Interviewer: The target is a DUF4123 domain-containing protein from Sphingomonadaceae, with this sequence: MADAPQQWYAIIDCAQDPRLGQLVRSCRAHMCLYKGDLDPQIADVAPYLVVIDPNEPLLATWQEHGKGGNWGLMLLSSLSLEDLQKHFRKFMQAKLPDGTVSLFRFYDPRVFNSFIRSATDEERKPWFKGIRQYSVEAEDGAGHFDYKWKEGKLLMGDQALA

The starting design is a 66-residue minibinder: GFEEVEYLLEIQLDNGLISEKVFNEFMDEARSLDSEEELEELKQFIIDKMKKVLKNPQPMEELLAQ

The two are predicted to dock like this:
Amino acid sequence: MADAPQQWYAIIDCAQDPRLGQLVRSCRAHMCLYKGDLDPQIADVAPYLVVIDPNEPLLATWQEHGKGGNWGLMLLSSLSLEDLQKHFRKFMQAKLPDGTVSLFRFYDPRVFNSFIRSATDEERKPWFKGIRQYSVEAEDGAGHFDYKWKEGKLLMGDQALA
Amino acid sequence: GFEEVEYLLEIQLDNGLISEKVFNEFMDEARSLDSEEELEELKQFIIDKMKKVLKNPQPMEELLAQ
């Protein structure tokens, strides 16, 4: 079968800015990473997967007001919204050294950048299953990093990391 | 009411946002309350704790200690 077309998605952390809940709801294609009928106050601070449509206000608002705000990640994938939700729900928890479980906030650009650069190749590989690229803002919004997986290695831009 | 608190807690448990231990502890507290005002206050307390988790993830047991 032919592959589905690639499209851009975001994972938006609505906890980062009070305007994000409304911006996410204005996107025609969005899905909370949590399931069930969340209390509205909790839903307003939850992470959401959205399809990026440049005709909707999210991207322009992010460019104008969101740089350095840790609003979320962008990713390029041919997976459906539902399949991406399934993918990312597998990464929502981390077991700490003392054996306790904590929420892994991978959709915070600083958490993602630190994790993916310091991870082993075995740890990196599952993050790219069905995902061609992550695009993640650099510290304080001074540019961004593009992460790809090619031939068993993490690429940042067009070069493999050492 | 009690049913709203229970539903809130069930959603949190099903999403892995609270442990079974934390779920049972809040359920025991909810069972001990008779007034709608107390149950509504507990519900809001749980919501406020969950908002903290979503902003600053913590071990589930530590939520109750705060």

Where on the target does it sit?

Designer: The site includes the target's loop from Tyr34 to Asp39, the helical residues Gln41, Ile42, Val45 and Arg89, strand residues such as Gln93 and Leu103, and Arg105 in another loop. The binder meets it with helices 1 and 3 and the loops that follow them. All structures and binding effects here are computed, and none is measured.

Interviewer: The first step combines Asp14Val, Leu54Met and Pro59Ala. What happens?

Designer: The modelled interface deteriorates sharply. In helix 3, Met54 keeps the leucine's contacts with target Tyr34, Val45 and Arg105, and also reaches Ile42 and Ala46. But binder loop position 59 leaves target Thr100, binder Gly16 loses its backbone hydrogen bond to target Gln93, and binder Pro57 comes off target Arg105. Position 14 stays marginal. The longer methionine may shift the fit, though no mutation is isolated. The start remains the running best.

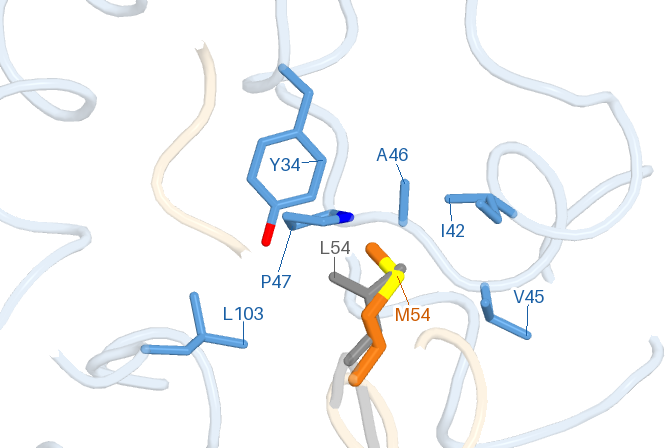
Leu54Met, with the old side chain gray, the new one orange, and target residues including Tyr34, Ile42 and Val45 blue. Here and below, any dashes link polar atoms that lie close in one sampled model; the text goes by what most predictions agree on, which may be fewer bonds.

Interviewer: What about Gln58Arg?

Designer: The ranking hardly moves, so it is not kept. Either side chain at this loop position only grazes target Ser102, and the added charge apparently finds no partner.

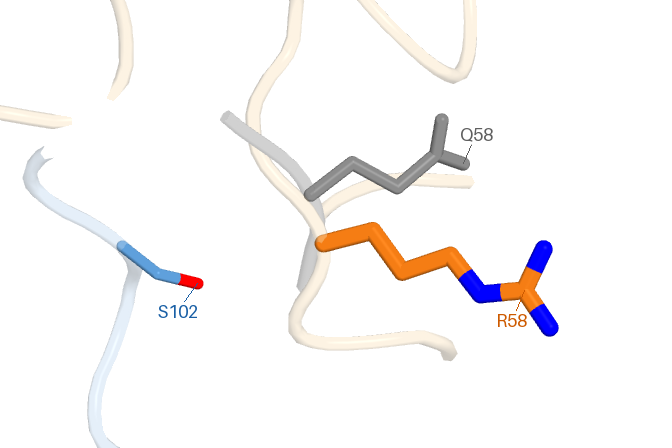
Gln58Arg beside target Ser102.

Interviewer: How does Asn15Leu fare?

Designer: It is computed to be strongly unfavorable. Asn15, in binder helix 1, lies against target Tyr34 and Lys35 and hydrogen bonds to the Lys35 backbone and to Arg89. With leucine, the binder cannot be placed reliably. Leucine is similar in size but lacks the side-chain amide, which suggests that those polar bonds help locate the binder.

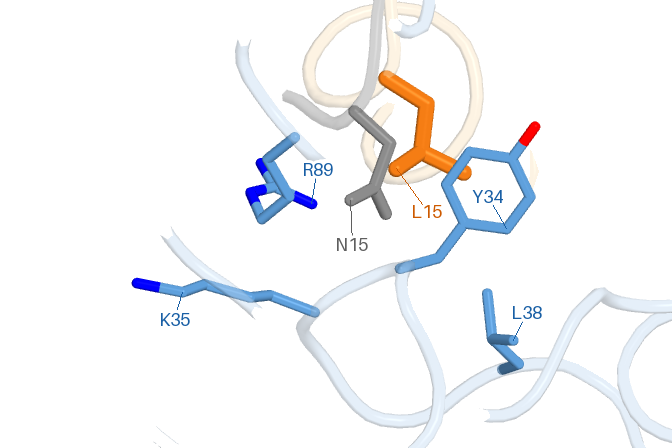
Asn15Leu overlaid on the earlier pose, with target Tyr34, Lys35 and Arg89.

Interviewer: And Asp14Phe, Asn15Leu and Ile47Met together?

Designer: They rank far lower, again with an uncertain pose. Before the change, binder Asp14 only skims target Arg89, while Ile47 in helix 3 rests on target Asp39, Gln41 and Ile42. Losing Asn15 could suffice to explain this, and the other two mutations do not rescue it.

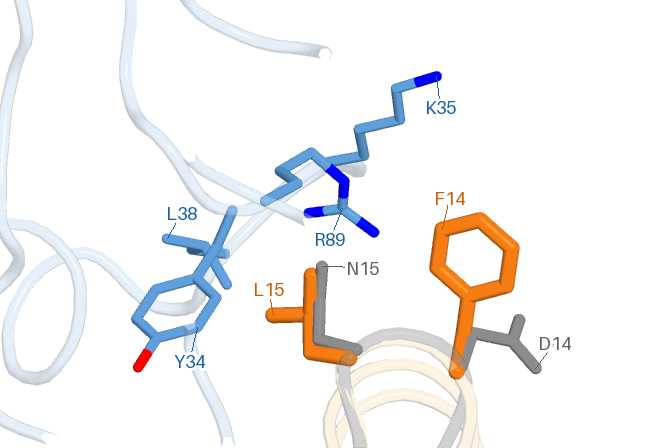
Asn15Leu and Asp14Phe superimposed on the earlier pose, near target Tyr34, Lys35 and Arg89.

Interviewer: What comes of Met50Ile with Pro59Leu?

Designer: The modelled interface improves, and this becomes the running best. In helix 3, Ile50 meets target Ile42 as methionine does, while Leu59 gives up the contact with target Thr100. Nearby, binder Lys51 gains target Ile42, binder Met60 gains target Leu103, and binder Ile11 shifts from target Gly36 to Asp37. The less flexible isoleucine may seat the helix better, but either mutation could be responsible.

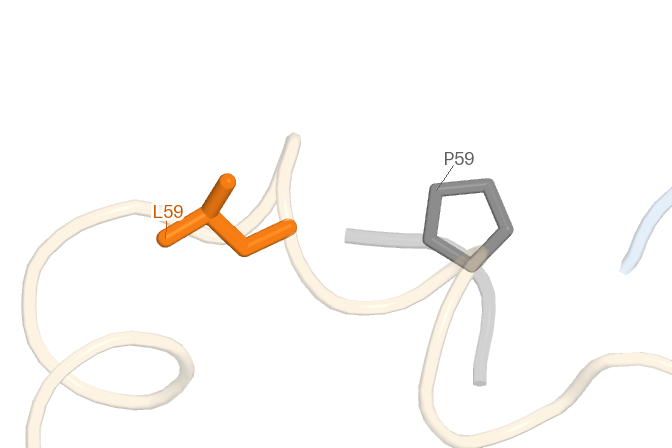
Pro59Leu, with the old binder laid onto the new pose.

Interviewer: On that design, what does Gly16Pro do?

Designer: It is computed to be about neutral, and glycine stays. The binder's loop loses its backbone hydrogen bond to target Gln93, while binder Asn15 trades packing against target Lys35 for a backbone bond to Arg89. These changes may offset each other.

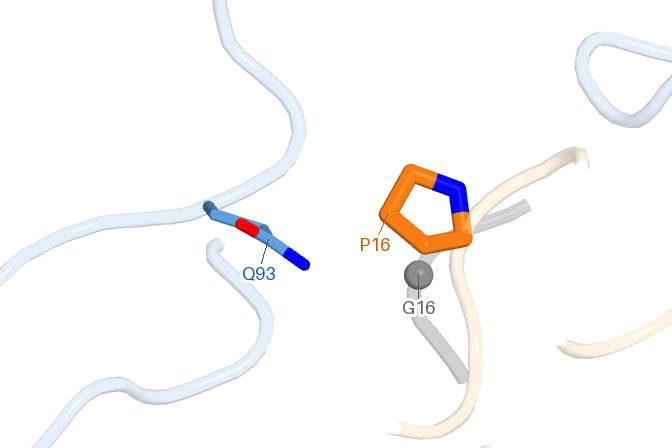
Gly16Pro next to target Gln93.

Interviewer: What is the effect of Ile11Lys?

Designer: It is predicted to destabilize the complex greatly. Ile11, in helix 1, sits against target Asp37, whereas lysine only brushes it. An aspartate might seem to invite a positive partner, but this spot appears to prefer a branched hydrophobic side chain lying against the loop.

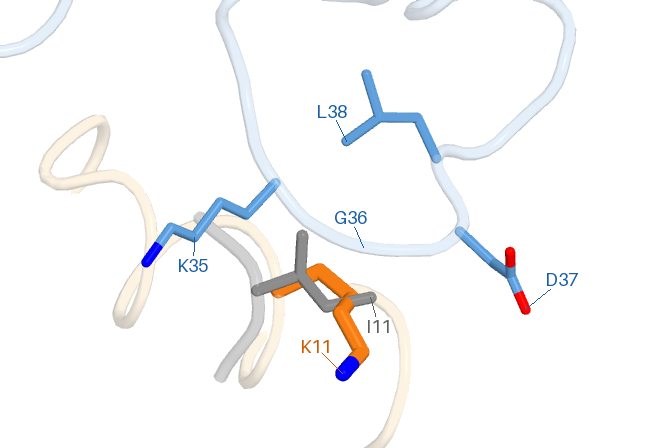
Ile11Lys with target Lys35, Gly36, Asp37 and Leu38.

Interviewer: How about Tyr7His, Asn15Phe and Ile47Phe?

Designer: That variant ranks far lower and has no dependable pose. It alters the binder's Tyr7 contact with target Asp37, removes the Asn15 amide, and puts a bulky ring where Ile47 meets target Asp39, Gln41 and Ile42. The missing amide is a plausible cause, so this says little about positions 7 and 47 individually.

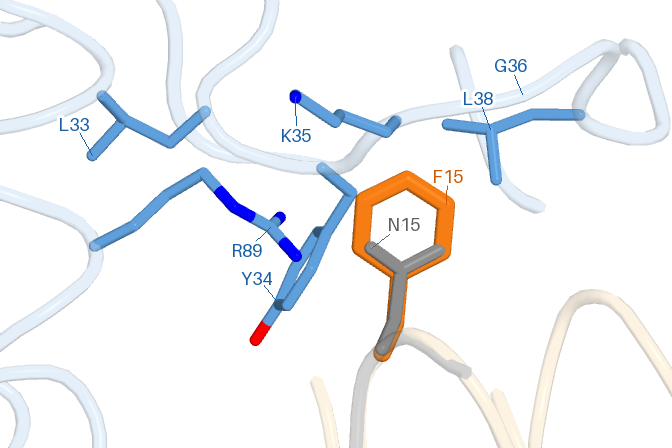
Asn15Phe laid onto the earlier pose, among target Tyr34, Lys35, Leu38 and Arg89.

Interviewer: And Lys55Arg?

Designer: The ranking is essentially unchanged, and lysine stays. In helix 3, Lys55 leans on target Val45, while arginine makes only glancing contact with target Ala15, Val45 and Arg105. It keeps the charge and seems to add nothing firm.

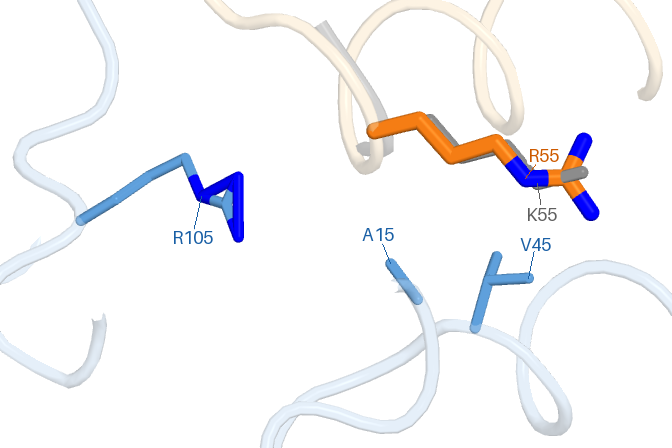
Lys55Arg near target Ala15, Val45 and Arg105.

Interviewer: The next step joins Ile11Arg, Asn15Ile and Lys51Leu. What is predicted?

Designer: A large destabilization of the complex, with no trustworthy placement. Binder Ile11 again becomes a long cation beside target Asp37, and binder Asn15 again becomes nonpolar. Both resemble unfavorable single mutations, so the effect of replacing Lys51, which lies along target Gln41, Ile42 and Val45, cannot be separated.

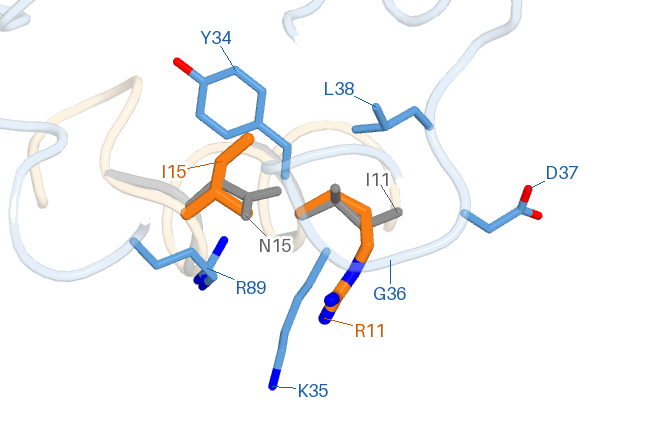
Asn15Ile and Ile11Arg overlaid on the earlier pose, with target Tyr34, Lys35, Asp37 and Arg89.

Interviewer: What does Leu64Phe do?

Designer: It ranks level with the running best and is left behind. Leu64, in helix 4, touches target Val101, and phenylalanine has no lasting contact. That interaction therefore seems to contribute little.

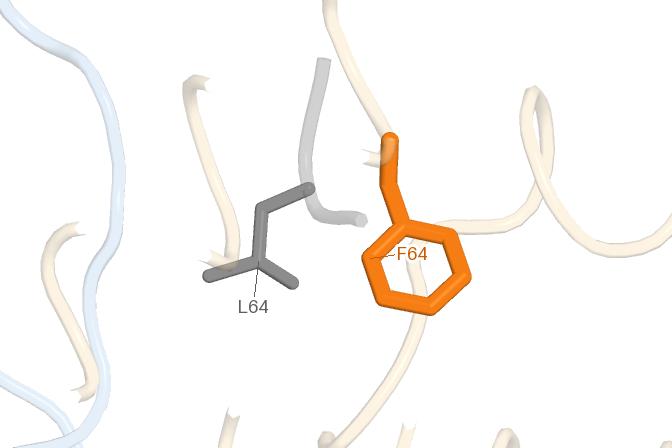
Leu64Phe, with the old binder superimposed on the new pose.

Interviewer: And Leu13Lys?

Designer: It too is computed to be neutral and is not kept. Position 13 belongs to helix 1, but neither residue steadily engages the target, which probably explains why lysine is tolerated here and not at position 11.

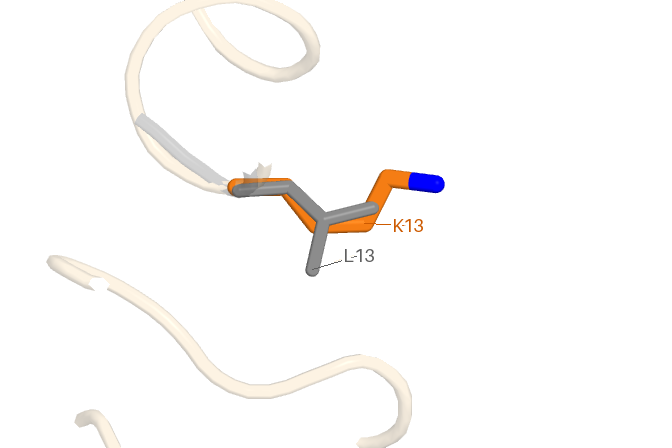
Leu13Lys on the binder.

Interviewer: What follows from Leu8Val, Lys51Tyr and Leu54Gly?

Designer: The combination is computed to be highly unfavorable, and its pose is unresolved. Glycine removes the side chain that covers target Tyr34 and Val45, and may loosen helix 3. Tyrosine puts a rigid ring where Lys51 follows the target's helix, while Leu8 in helix 1 has only faint contact with target Asp39 and Ile42 to lose. The helix 3 changes look the likelier causes, though neither is isolated.

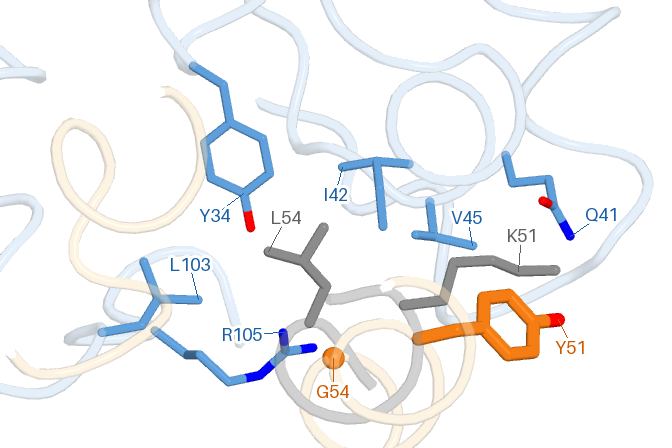
Leu54Gly and Lys51Tyr with target Tyr34, Gln41, Ile42 and Val45.

Interviewer: How does Pro57Gly fare?

Designer: It is predicted to stabilize the complex and joins the running best. In the loop, Pro57 presses against target Leu103 and Arg105, whereas glycine only skims them and Ser102. Binder Lys55 gains target Ala15 and binder Leu59 gains target Ser102, while binder Lys51, Met60 and Leu64 lose target Ile42, Leu103 and Val101, respectively. The contacts alone do not explain the gain, but a more flexible backbone may let the loop settle beside the strand.

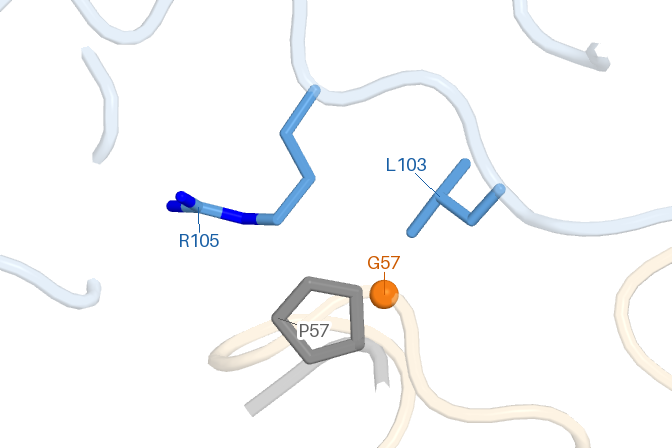
Pro57Gly beside target Leu103 and Arg105.

Interviewer: What about Lys55Val?

Designer: The modelled interface holds steady, so lysine stays. Valine keeps the contacts with target Ala15 and Val45 but loses a backbone hydrogen bond to Arg105. Positive charge seems unnecessary here.

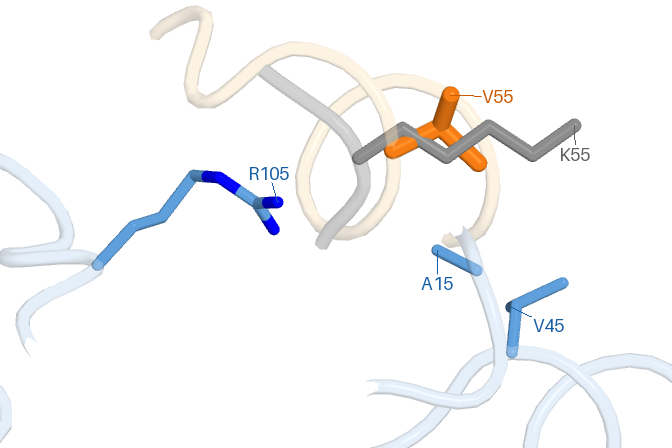
Lys55Val with target Ala15, Val45 and Arg105.

Interviewer: And Asn56Thr, Leu59Pro and Leu63Val together?

Designer: They rank higher, and all three are carried forward. Position 56, ending helix 3, still just brushes target Arg105. The restored Pro59 keeps target Ser102 but lets go of Val101, and position 63 in helix 4 has no steady contact either way. Binder Gly16 also loses its bond to target Gln93. These contacts do not account for the improvement, and no single mutation can be credited.

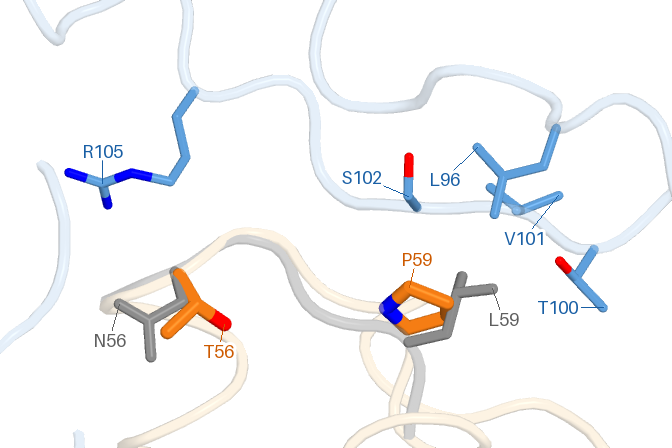
Leu59Pro and Asn56Thr with target Val101, Ser102 and Arg105.

Interviewer: What happens with Gln44Asn, Gly57Trp and Pro59Trp?

Designer: The modelled interface deteriorates severely. In helix 3, the shorter Asn44 loses the hydrogen bond to target Gln41, although binder Lys51 gains one to that residue. In the running best, Gly57 bonds backbone to backbone with target Leu103. Trp57 instead lies against target Leu103 and Arg105, with a backbone bond to the latter, and Trp59 loses target Ser102. Two large rings may distort the loop, but the change at 44 could also matter.

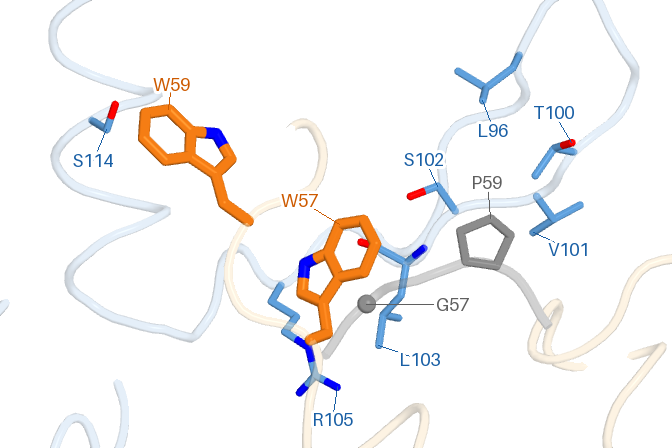
Gly57Trp and Pro59Trp with target residues including Ser102, Leu103 and Arg105.

Interviewer: How does Glu62Gln compare?

Designer: It ranks about the same and is not adopted. Glu62, in helix 4, scarcely reaches target Leu96, and glutamine makes no persistent contact, so this charge appears unimportant.

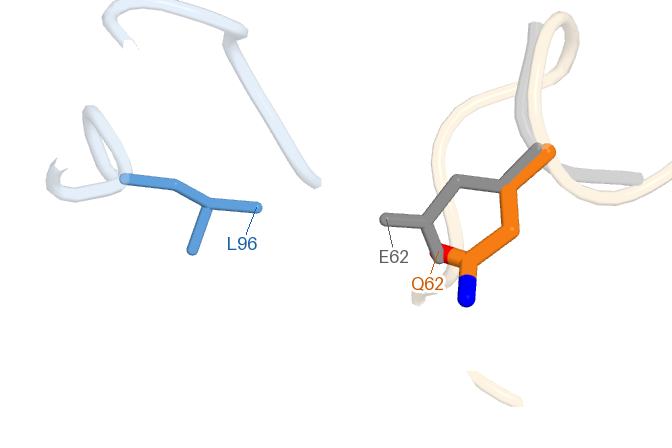
Glu62Gln near target Leu96.

Interviewer: And Val53Glu?

Designer: It is predicted to leave the complex about as stable, and valine stays. From helix 3, glutamate lies more fully against target Leu103. Binder Leu17 also gains that residue and binder Gly16 regains its bond to target Gln93, but binder Gly57 loses its bond to target Leu103. The gains and the loss may cancel.

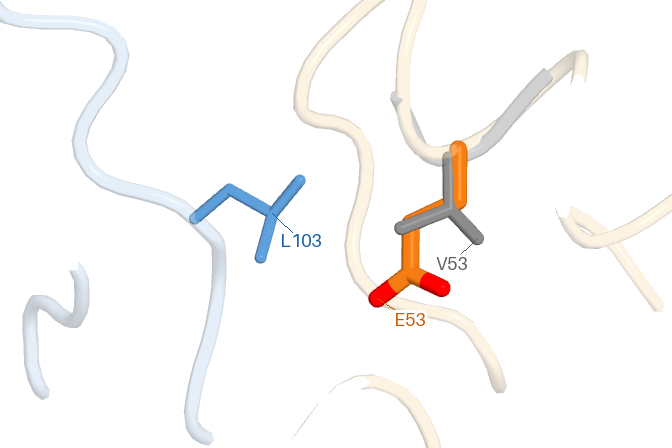
Val53Glu beside target Leu103.

Interviewer: Which design is best overall?

Designer: The one carrying Met50Ile, Asn56Thr, Pro57Gly and Leu63Val, with proline back at 59. It ranks far higher than the start, and its interface is predicted with confidence. Its sequence is: GFEEVEYLLEIQLDNGLISEKVFNEFMDEARSLDSEEELEELKQFIIDKIKKVLKTGQPMEEVLAQ

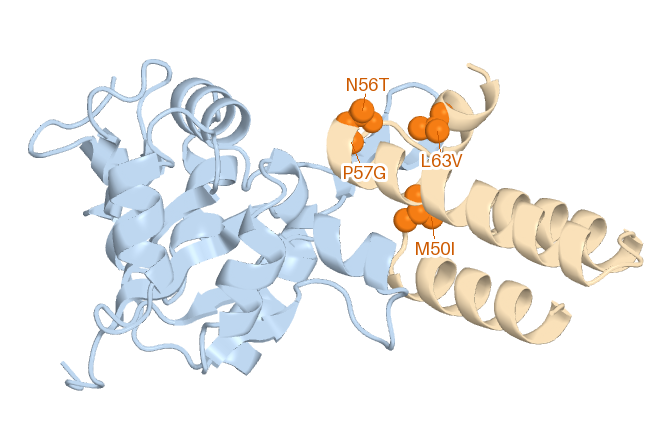
The final complex, with the target pale blue, the binder pale orange and side chains that differ from the start as orange spheres.

Interviewer: So what does this target want from a binder?

Designer: In helix 1, the predictions favor a small amide at 15, hydrogen bonding to the target's Lys35 backbone and Arg89, and a branched hydrophobic residue at 11 against target Asp37. Single mutations support both. Binder Tyr7 and Leu17 add packing against target Asp37 and Tyr34, respectively.

In helix 3, they favor aliphatic side chains at 47, 50 and 54, covering target Ile42, Tyr34 and Val45, with binder Gln44 reaching target Gln41 and the long Lys51 side chain lying along the target's helix. That evidence is less certain because it comes from combined mutations. In the following loop, they favor glycine at 57, close to target Leu103.

They disfavor hydrophobic replacements for Asn15, long cations at 11, and combinations that replace Leu54 or crowd the loop with tryptophans. Binder positions 13, 16, 53, 55, 58, 62 and 64 accept the mutations tried with little predicted effect.